Target, a protein containing a chemoreceptor zinc-binding domain, from the Bacteroidota/Chlorobiota group: MVTKEAIDAALSAHAQWKKRLQDAATNGQSDFEVEIVKKDNECQFGKWLSSLSQEEKNSEDYQKIKTVHAEFHTIAGEILKLAISGQKTDAMKMLEFGGQYGVSTGKLVLALNSWKSKL

Starting binder, an antibody Fv: VH: QVQLQQPGAELVKPGASVKLSCKASGYTFTSYNMNWVKQRPGQGLEWIGNIYPRDGGTNYNEKFKRKATLTVDTSSSTAYMQLSSLTSDDSAVYYCVRPGEHNNYLRYWGQGTLVTVSA VL: DIVMTQAAPSVSVTPGESVSISCRSSKSLTDMFGISLLYWFLQRPGQSPQLLIYRASSRASGVPDRFSGSGSGTAFTLRISRVEAEDVGVYYCLQKFDSPITFGAGTKLELK

A model of the two together, with the target as the first chain:
């Protein structure tokens, strides 16, 4: 069941990830695995999306969220990989203003807020 | 094997500055951040900040931004923390700490330097 | 800042028995992947802190299996079974969920 509370939880959880990726890039290590972070179905929100009914999954909002959420995880996974493999400059470039991280996060936040406004 | 060598003690006067050293060996100094942690007797531990030796980039706990300055000398594989305008509240043991491999953020600790601020 | 509370400043245990040390946080430490960003350290007398447990329940390399961590959200426990003399020291919890990282005040383990 799609609720405002579930969307707010998603917004909050994903907002933390800029800091997590910045910390990984500066520390050269992370508490998280690239193979897990890059997947859109390993986080709590992704699992919740998978649990929705087929009717809910047919909505345009679900389809948009599924797409931008997967893009976010792909970008986050790539940044994390760069950070822990010693490519800190490349990781930080993706995190800086106008980089790929901000673009992917912006799309996700807009899509989540749009979905929430219809509930 | 990773080793972080710190002098055992520093006796300093109120109002002065002190520059604490941490000499690293057993690994590539420029590949890992160096963290600094404060421990006052009978009190908890406080994270001060870190520095990335490759480019000198720093992150500070807001509480310590005006107290501590972190630097490195890559030619001698040595990290430094300067403490300014010393007061009795600055009397503590100060540790340098390197992250571990994978996900162990505060893994390798120096032996600590006891700073005593006394007239 | 996230406040980390270790309610017991000390615990006493008879050698060979088990003890539990509690840690609470002012905010949930669970990230969106279900990982609790909570660490346990031991500082033996006259020594620097040693990592025991990361991610609430994973033992660091070289740490005996009689040390175990559990908990999630805001409440965490370190359990030490078959306590030995070498386990004497101060145990600290630490959170890495938000910056700045913060520590508990410590719990001293003493032998009876």
């Amino acid at each position: 069941m799609v609720t405002k509370e579930a969307i707010d939880a998603a917004l909050s959880a994903h907002a933390q990830w800029k800091k997590r990726l910045q910390d990984a890039a500066t520390n050269g290590q992370s508490d998280f695995e690239v193979e897990i972070v890059k997947k859109d179905n390993e986080c709590q929100f992704g699992k919740w999306l998978s649990s929705l009914s087929q009717e809910e999954k047919n909505s345009e909002d679900y389809q948009k969220i599924k797409t931008v959420h997967a893009e976010f995880h792909t970008i986050a996974g790539e940044i994390l990989k760069l950070a822990i493999s010693g490519q800190k400059t490349d990781a930080m470039k993706m995190l800086e203003f106008g980089g790929q991280y901000g673009v992917s996060t912006g799309k996700l936040v807009l899509a989540l807020n749009s979905w929430k406004s219809k509930l | 094997q990773v080793q972080l060598q710190q002098p055992g003690a520093e006796l300093v006067k109120p109002g002065a500055s002190v520059k604490l050293s941490c000499k690293a060996s057993g690994y590539t100094f420029t590949s890992y951040n160096m963290n600094w942690v404060k421990q006052r007797p009978g009190q908890g531990l406080e994270w001060i900040g870190n520095i990335y030796p490759r480019d000198g980039g720093t992150n500070y706990n807001e509480k310590f931004k005006r107290k501590a300055t972190l630097t490195v000398d890559t030619s001698s594989s040595t990290a430094y923390m300067q403490l300014s305008s010393l007061t009795s509240d600055d009397s503590a043991v100060y540790y340098c700490v390197r992250p571990g491999e994978h996900n162990n953020y505060l893994r390798y600790w120096g032996q600590g330097t006891l700073v005593t601020v006394s007239a | 800042d996230i406040v980390m509370t270790q309610a017991a400043p000390s615990v006493s245990v008879t050698p060979g028995e088990s003890v539990s040390i509690s840690c609470r946080s002012s905010k949930s430490l669970t990230d969106m992947f279900g990982i609790s960003l909570l660490y346990w350290f031991l500082q033996r007398p006259g020594q620097s802190p040693q990592l025991l447990i990361y991610r609430a329940s994973s033992r660091a390399s070289g740490v005996p299996d009689r040390f175990s961590g559990s908990g999630s959200g805001t409440a965490f426990t370190l359990r030490i079974s078959r306590v030995e003399a070498e386990d004497v020291g101060v145990y600290y919890c630490l959170q890495k969920f938000d910056s700045p990282i913060t520590f508990g005040a410590g719990t001293k383990l003493e032998l009876k």

The site spans helical residues, including Trp17, Arg20 and Asn27, and the loop from Gln29 to Glu33. Initially, the light chain's CDR-L1 lies against Trp17, Phe32 and Cys43, while the heavy chain reaches Asn27, Gln29 and Glu33.

Binder residues carry the prefix H: (heavy) or L: (light), target residues carry none, and numbering is sequential along each chain. Nothing here is measured in a lab: structures and outcomes alike come from a prediction model.

## Mutant 1: H:Ser31 and L:Lys96

This mutant has glycine in place of H:Ser31 and isoleucine in place of L:Lys96, and it is predicted to bind far more loosely than the starting design. H:Ser31 only grazes Lys88, whereas L:Lys96 forms a salt bridge with Asp31. The mutant cannot be placed reliably on the target. Losing the charge pair is a plausible cause, but neither change is tested alone.

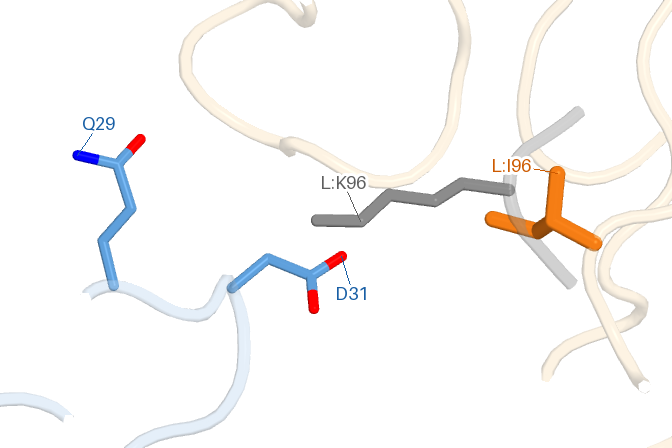
Isoleucine (orange) in place of L:Lys96 (gray), with the target's Gln29 and Asp31 (blue). These views use one predicted model apiece and draw its polar contacts as dashes; the text goes by what most predictions agree on, which may be fewer bonds.

## Mutant 2: L:Ile35

With glutamine in place of L:Ile35, the binder's predicted hold loosens sharply. The isoleucine rests against Phe32, and with glutamine no dependable complex emerges. A polar amide is probably a poor substitute for hydrocarbon beside this aromatic ring.

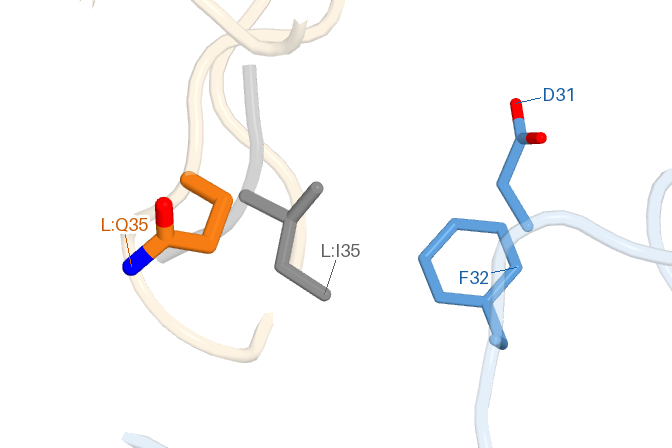
Glutamine in place of L:Ile35, with target Asp31 and Phe32.

## Mutant 3: L:Met32

The mutant with tyrosine in place of L:Met32 is dropped, as its predicted binding is far worse. Methionine nestles among Ala13, His14, Trp17 and Cys43, and makes a backbone-to-backbone hydrogen bond with Gln44. The mutant's position is uncertain, perhaps because a rigid ring cannot follow the contours that a slim, flexible chain can.

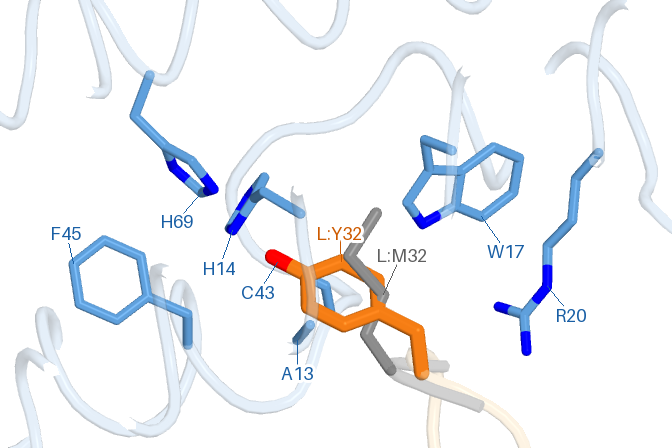
Tyrosine in place of L:Met32, with target Ala13, His14, Trp17, Cys43 and neighbors.

## Mutant 4: H:Asn33 and H:Asn103

Threonine in place of H:Asn33, together with lysine in place of H:Asn103, is expected to raise affinity greatly. Threonine keeps the hydrogen bond to Asn27 and now leans on Thr26. H:Asn103 only brushes Ser30 and Asp31, but lysine lies along both, hydrogen-bonds to Gln29 through its own backbone and to the backbone of Ser30, and forms a salt bridge with Glu33.

A long cationic side chain seems well suited to this acidic loop, although this mutant cannot divide the credit. Both changes carry forward.

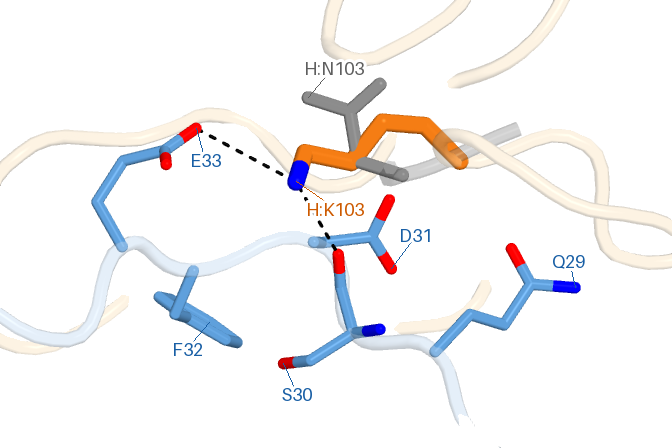
Lysine in place of H:Asn103, with the target loop from Gln29 to Glu33.

## Mutant 5: H:Thr33 and L:Phe33

The mutant with asparagine back in place of H:Thr33 and tyrosine in place of L:Phe33 is a much weaker predicted binder than the best design so far. H:Thr33 engages Thr26 and Asn27, while L:Phe33 fills a pocket lined by Trp17, Phe32, Ile36, Val37, Glu42, Cys43 and His73. No trustworthy arrangement is found for the mutant. The added hydroxyl may crowd this largely nonpolar pocket, but the heavy-chain reversion could also contribute.

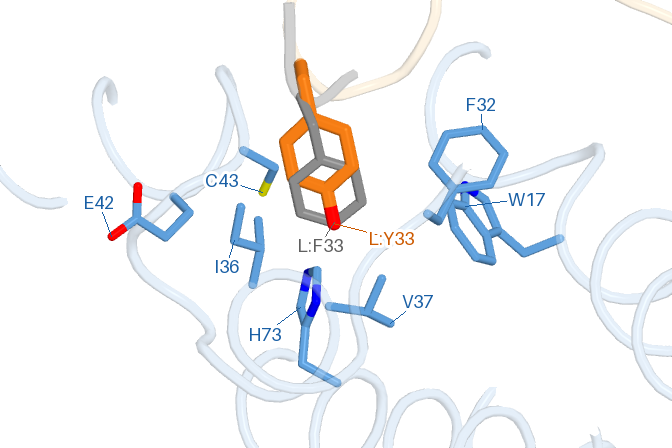
Tyrosine in place of L:Phe33, with target Trp17, Phe32, Ile36, Val37, Glu42, Cys43 and His73.

## Mutant 6: L:Phe33

Introduce isoleucine in place of L:Phe33 and the result is a steep decline in predicted binding. Isoleucine still meets Trp17, Phe32 and Cys43 but no longer reaches Ile36, Val37, Glu42 or His73. The heavy chain also loses contacts with Thr26, Asn27 and Gln29. Hydrophobicity alone appears insufficient: the pocket seems to need the size and shape of a phenyl ring.

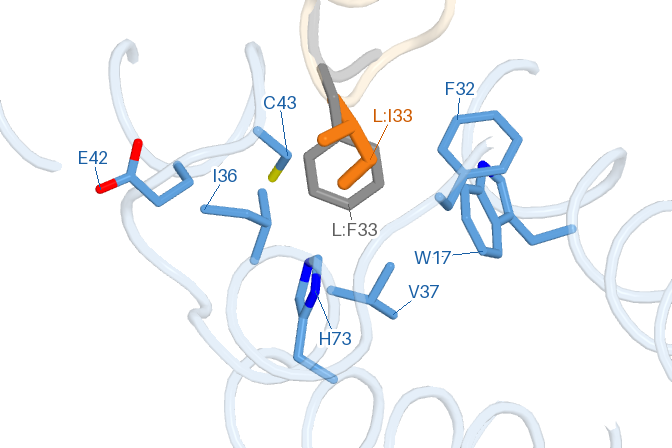
Isoleucine in place of L:Phe33, with target Trp17, Phe32, Ile36, Val37, Glu42, Cys43 and His73.

## Mutant 7: H:Arg54

Here the change is glycine in place of H:Arg54, and the resulting binder is predicted to be tighter than the best design so far. Arginine only skims Lys88 and Thr89. Glycine makes no lasting contact, but nearby H:Tyr52 now reaches Met92. Removing a positive charge beside Lys88 may relieve repulsion, or glycine may let CDR-H2 settle differently. The change carries forward.

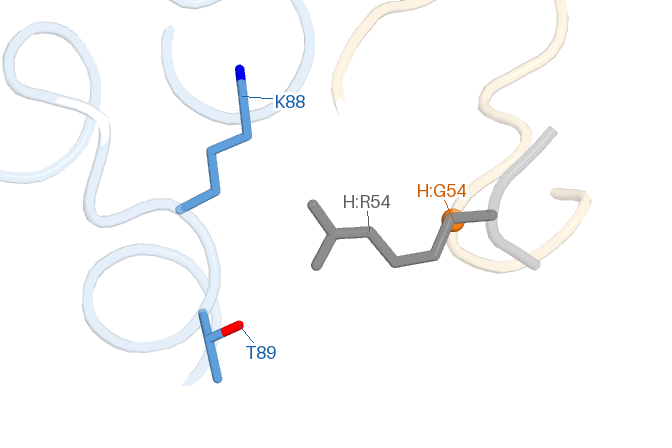
Glycine in place of H:Arg54, with target Lys88 and Thr89.

## Mutant 8: L:Arg55

Once asparagine is in place of L:Arg55, the modelled grip becomes much looser. Arginine lies against Asp31, hydrogen-bonds to its backbone and forms a salt bridge with Glu33, whereas asparagine hardly reaches Asp31. Heavy-chain contacts with Thr26 and Ser30 also go, and new bonds from L:Asp31 to Trp17 and Arg20 do not compensate. Both length and charge probably matter here.

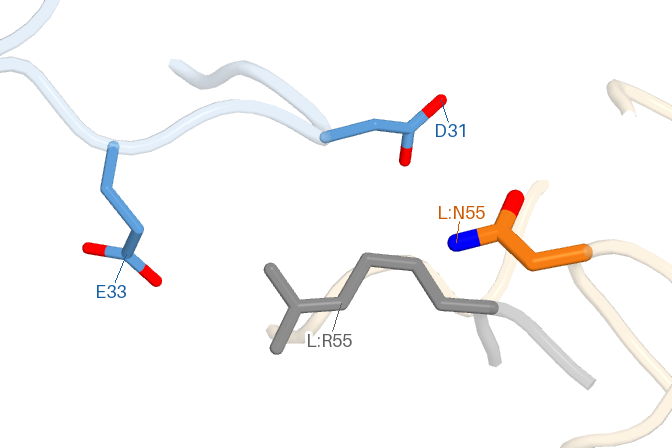
Asparagine in place of L:Arg55, with target Asp31 and Glu33.

## Mutant 9: L:Phe97

The mutant with serine in place of L:Phe97 is set aside, with far poorer predicted binding. The phenylalanine's backbone hydrogen-bonds to Arg20, and the mutant has no well-defined placement. Serine could make the same backbone bond, so that contact does not explain the loss. The ring may help hold CDR-L3 in position.

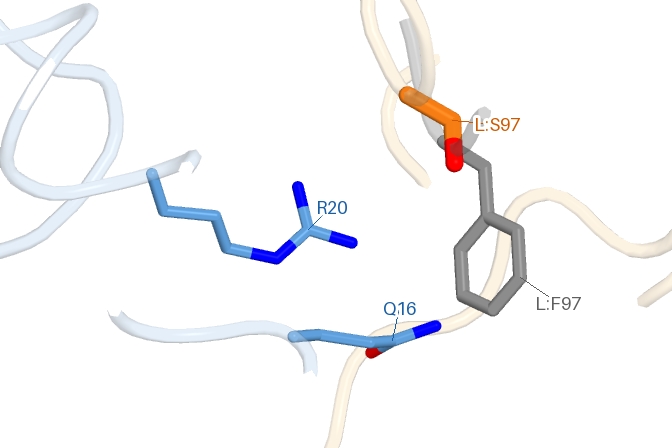
Serine in place of L:Phe97, with target Gln16 and Arg20.

## Mutant 10: H:Ser31 and L:Met32

Asparagine in place of H:Ser31, combined with phenylalanine in place of L:Met32, is expected to lower affinity greatly. At this stage the serine's backbone hydrogen-bonds to Lys88, and methionine still occupies its niche beside Trp17. The mutant's binding mode is unresolved. The earlier tyrosine result casts suspicion on an aromatic ring at L:32, though the asparagine's share is unknown.

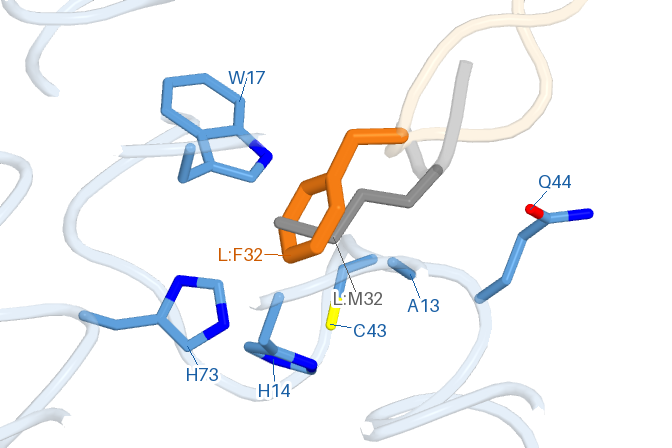
Phenylalanine in place of L:Met32, with target Ala13, His14, Trp17, Cys43, Gln44 and His73.

## Mutant 11: H:Pro99

The mutant with histidine in place of H:Pro99 is about equal to the best design so far in predicted binding. Either residue sits against Asn27, which suggests some tolerance here. L:Asp31 gains bonds to Trp17 and Arg20, while H:Tyr52 loses touch with Met92. Proline stays.

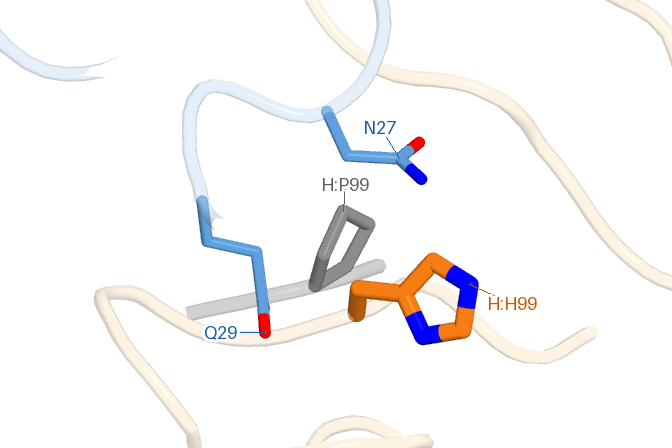
Histidine in place of H:Pro99, with target Asn27 and Gln29.

## Mutant 12: H:Tyr105

Put arginine in place of H:Tyr105 and predicted binding falls a long way. Tyrosine makes only glancing contact with Asn27 and Gln29. Arginine also approaches Asp23 and Asp31 but forms no salt bridge, and the contacts of H:Tyr52 with Met92 and L:Arg55 with Asp31 diminish. These shifts hardly explain so large a loss, so the ring may have a role in supporting CDR-H3.

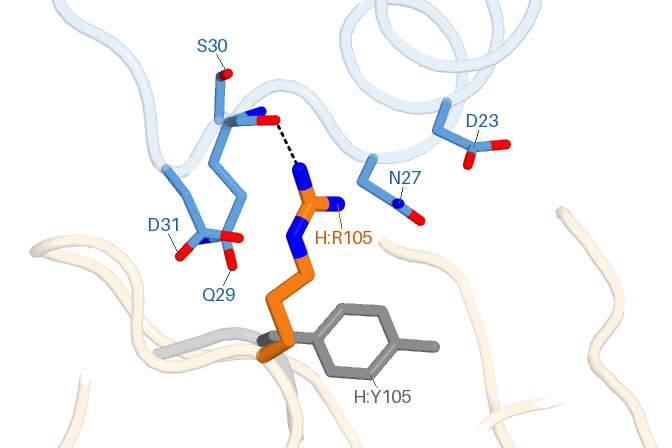
Arginine in place of H:Tyr105, with target Asp23, Asn27, Gln29, Ser30 and Asp31.

## Mutant 13: H:Lys103

This mutant puts asparagine back in place of H:Lys103, and it is modelled as a far looser binder. The hydrogen bonds to Gln29 and Ser30 and the salt bridge with Glu33 give way to faint contact with the loop. L:Arg55 also loses its bridge to Glu33, and other contacts rearrange around Lys88 and Trp17. This reversion isolates the lysine and supports its importance in Mutant 4, without settling what the threonine adds.

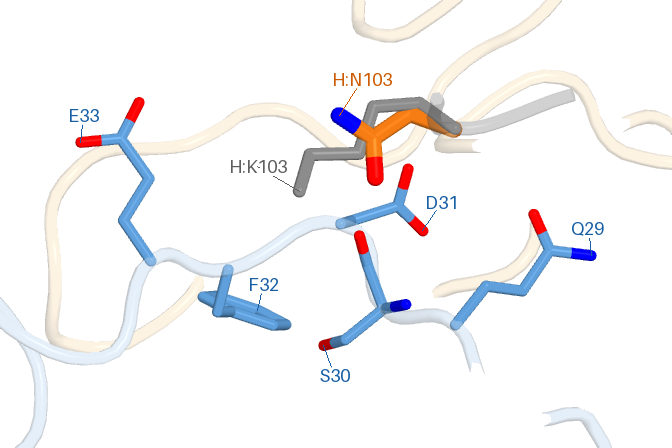
Asparagine in place of H:Lys103, with the target loop from Gln29 to Glu33.

## Mutant 14: H:Tyr52

With threonine in place of H:Tyr52, the binder's hold is predicted to loosen. Tyrosine touches both Thr26 and Met92, while the shorter threonine keeps only Thr26. Reduced reach may contribute, although Mutant 11 loses the Met92 contact at no net cost.

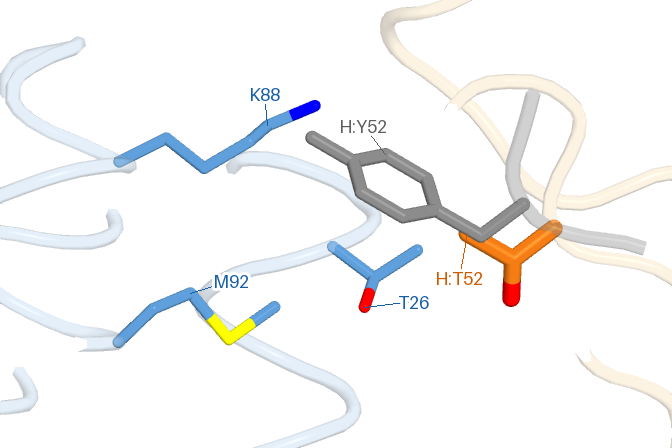
Threonine in place of H:Tyr52, with target Thr26, Lys88 and Met92.

## Mutant 15: H:Ser31

The mutant with phenylalanine in place of H:Ser31 is a keeper, with better predicted binding. The backbone hydrogen bond to Lys88 remains, and the residue now also presses against that lysine, whose long hydrocarbon stem can suit an aromatic ring. H:Tyr105 settles onto Asn27, while H:Tyr52 leaves Met92. The added packing probably accounts for the gain, and the change carries forward.

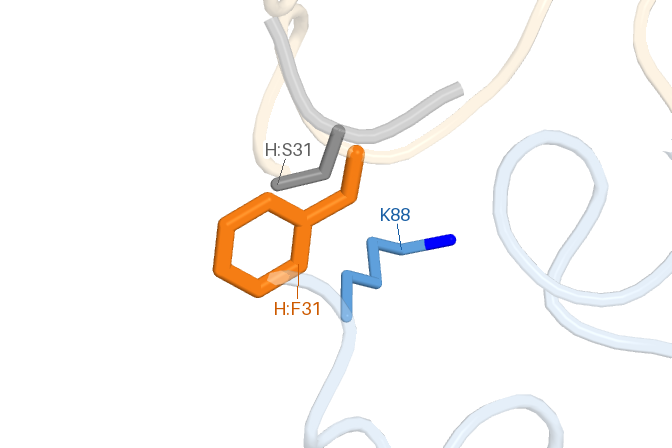
Phenylalanine in place of H:Ser31, with target Lys88.

## Mutant 16: L:Asp31

Leucine in place of L:Asp31 is expected to weaken affinity severely. The aspartate now forms a salt bridge with Arg20 and also touches Phe32. With leucine, no convincing complex is obtained. Leucine might suit Phe32, but it cannot pair with the arginine, which is a likely reason for the loss.

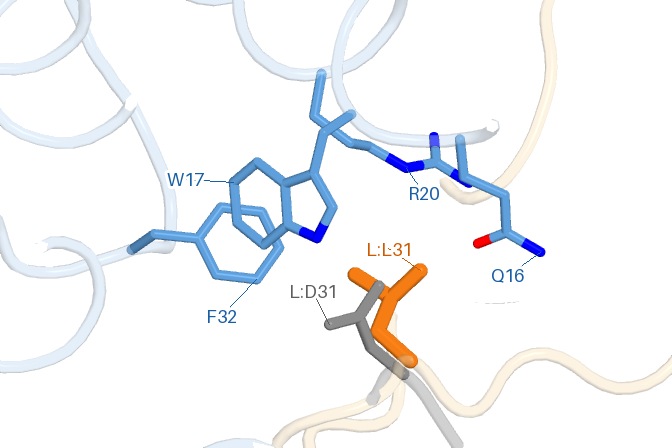
Leucine in place of L:Asp31, with target Gln16, Trp17, Arg20 and Phe32.

## Mutant 17: H:Tyr52

The mutant with phenylalanine in place of H:Tyr52 is a weaker predicted binder than the best design so far. The ring keeps its contact with Thr26 and adds Lys88, while H:Tyr105 slips off Asn27. The tyrosine hydroxyl shows no hydrogen bond to the target, so the contacts leave its advantage largely unexplained.

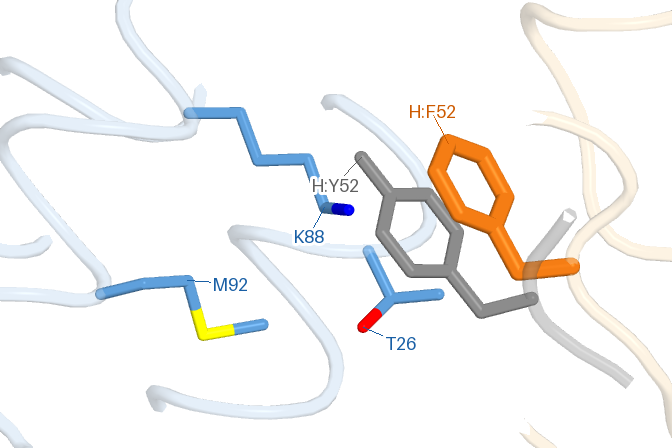
Phenylalanine in place of H:Tyr52, with target Thr26, Lys88 and Met92.

## What the target wants

The best design overall is Mutant 15, which carries H:Phe31, H:Thr33, H:Gly54 and H:Lys103 with the original light chain. Its interface is confidently modelled, and its predicted binding is far better than that of the starting design.

Final sequence: VH: QVQLQQPGAELVKPGASVKLSCKASGYTFTFYTMNWVKQRPGQGLEWIGNIYPGDGGTNYNEKFKRKATLTVDTSSSTAYMQLSSLTSDDSAVYYCVRPGEHKNYLRYWGQGTLVTVSA VL: DIVMTQAAPSVSVTPGESVSISCRSSKSLTDMFGISLLYWFLQRPGQSPQLLIYRASSRASGVPDRFSGSGSGTAFTLRISRVEAEDVGVYYCLQKFDSPITFGAGTKLELK

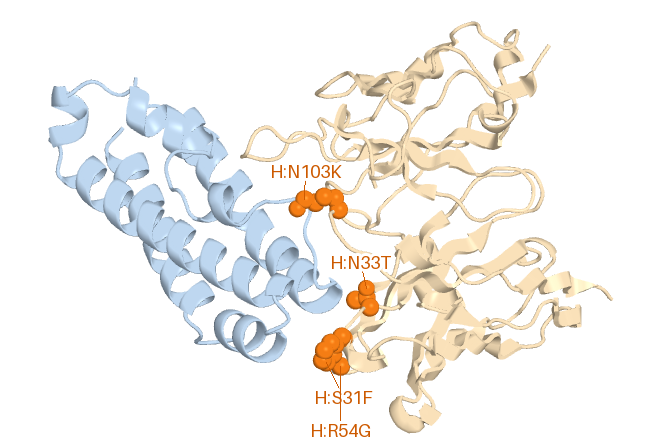
The whole final complex, with the target pale blue, the binder pale orange and the side chains that differ from the start as orange spheres.

The predictions favor a closely fitted hydrophobic anchor from CDR-L1: flexible L:Met32 beside Ala13 and Trp17, aromatic L:Phe33 in the pocket reaching Ile36 and His73, and nonpolar L:Ile35 against Phe32. Alongside it, they favor complementary charges, with L:Asp31 facing Arg20 and the long side chains of H:Lys103 and L:Arg55 reaching Glu33. L:Lys96 is prudent to keep, though it is never tested alone.

Near Lys88, the predictions prefer phenylalanine at H:31 and glycine over arginine at H:54. H:Thr33 and H:Tyr52 cover Thr26, with tyrosine outperforming both threonine and phenylalanine at H:52, while H:99 accepts proline or histidine.

They argue against a ring at L:32, a smaller side chain at L:33, a polar one at L:35, and neutralizing the paired charges. They also discourage replacing L:Phe97 or H:Tyr105 simply because those rings show little direct contact.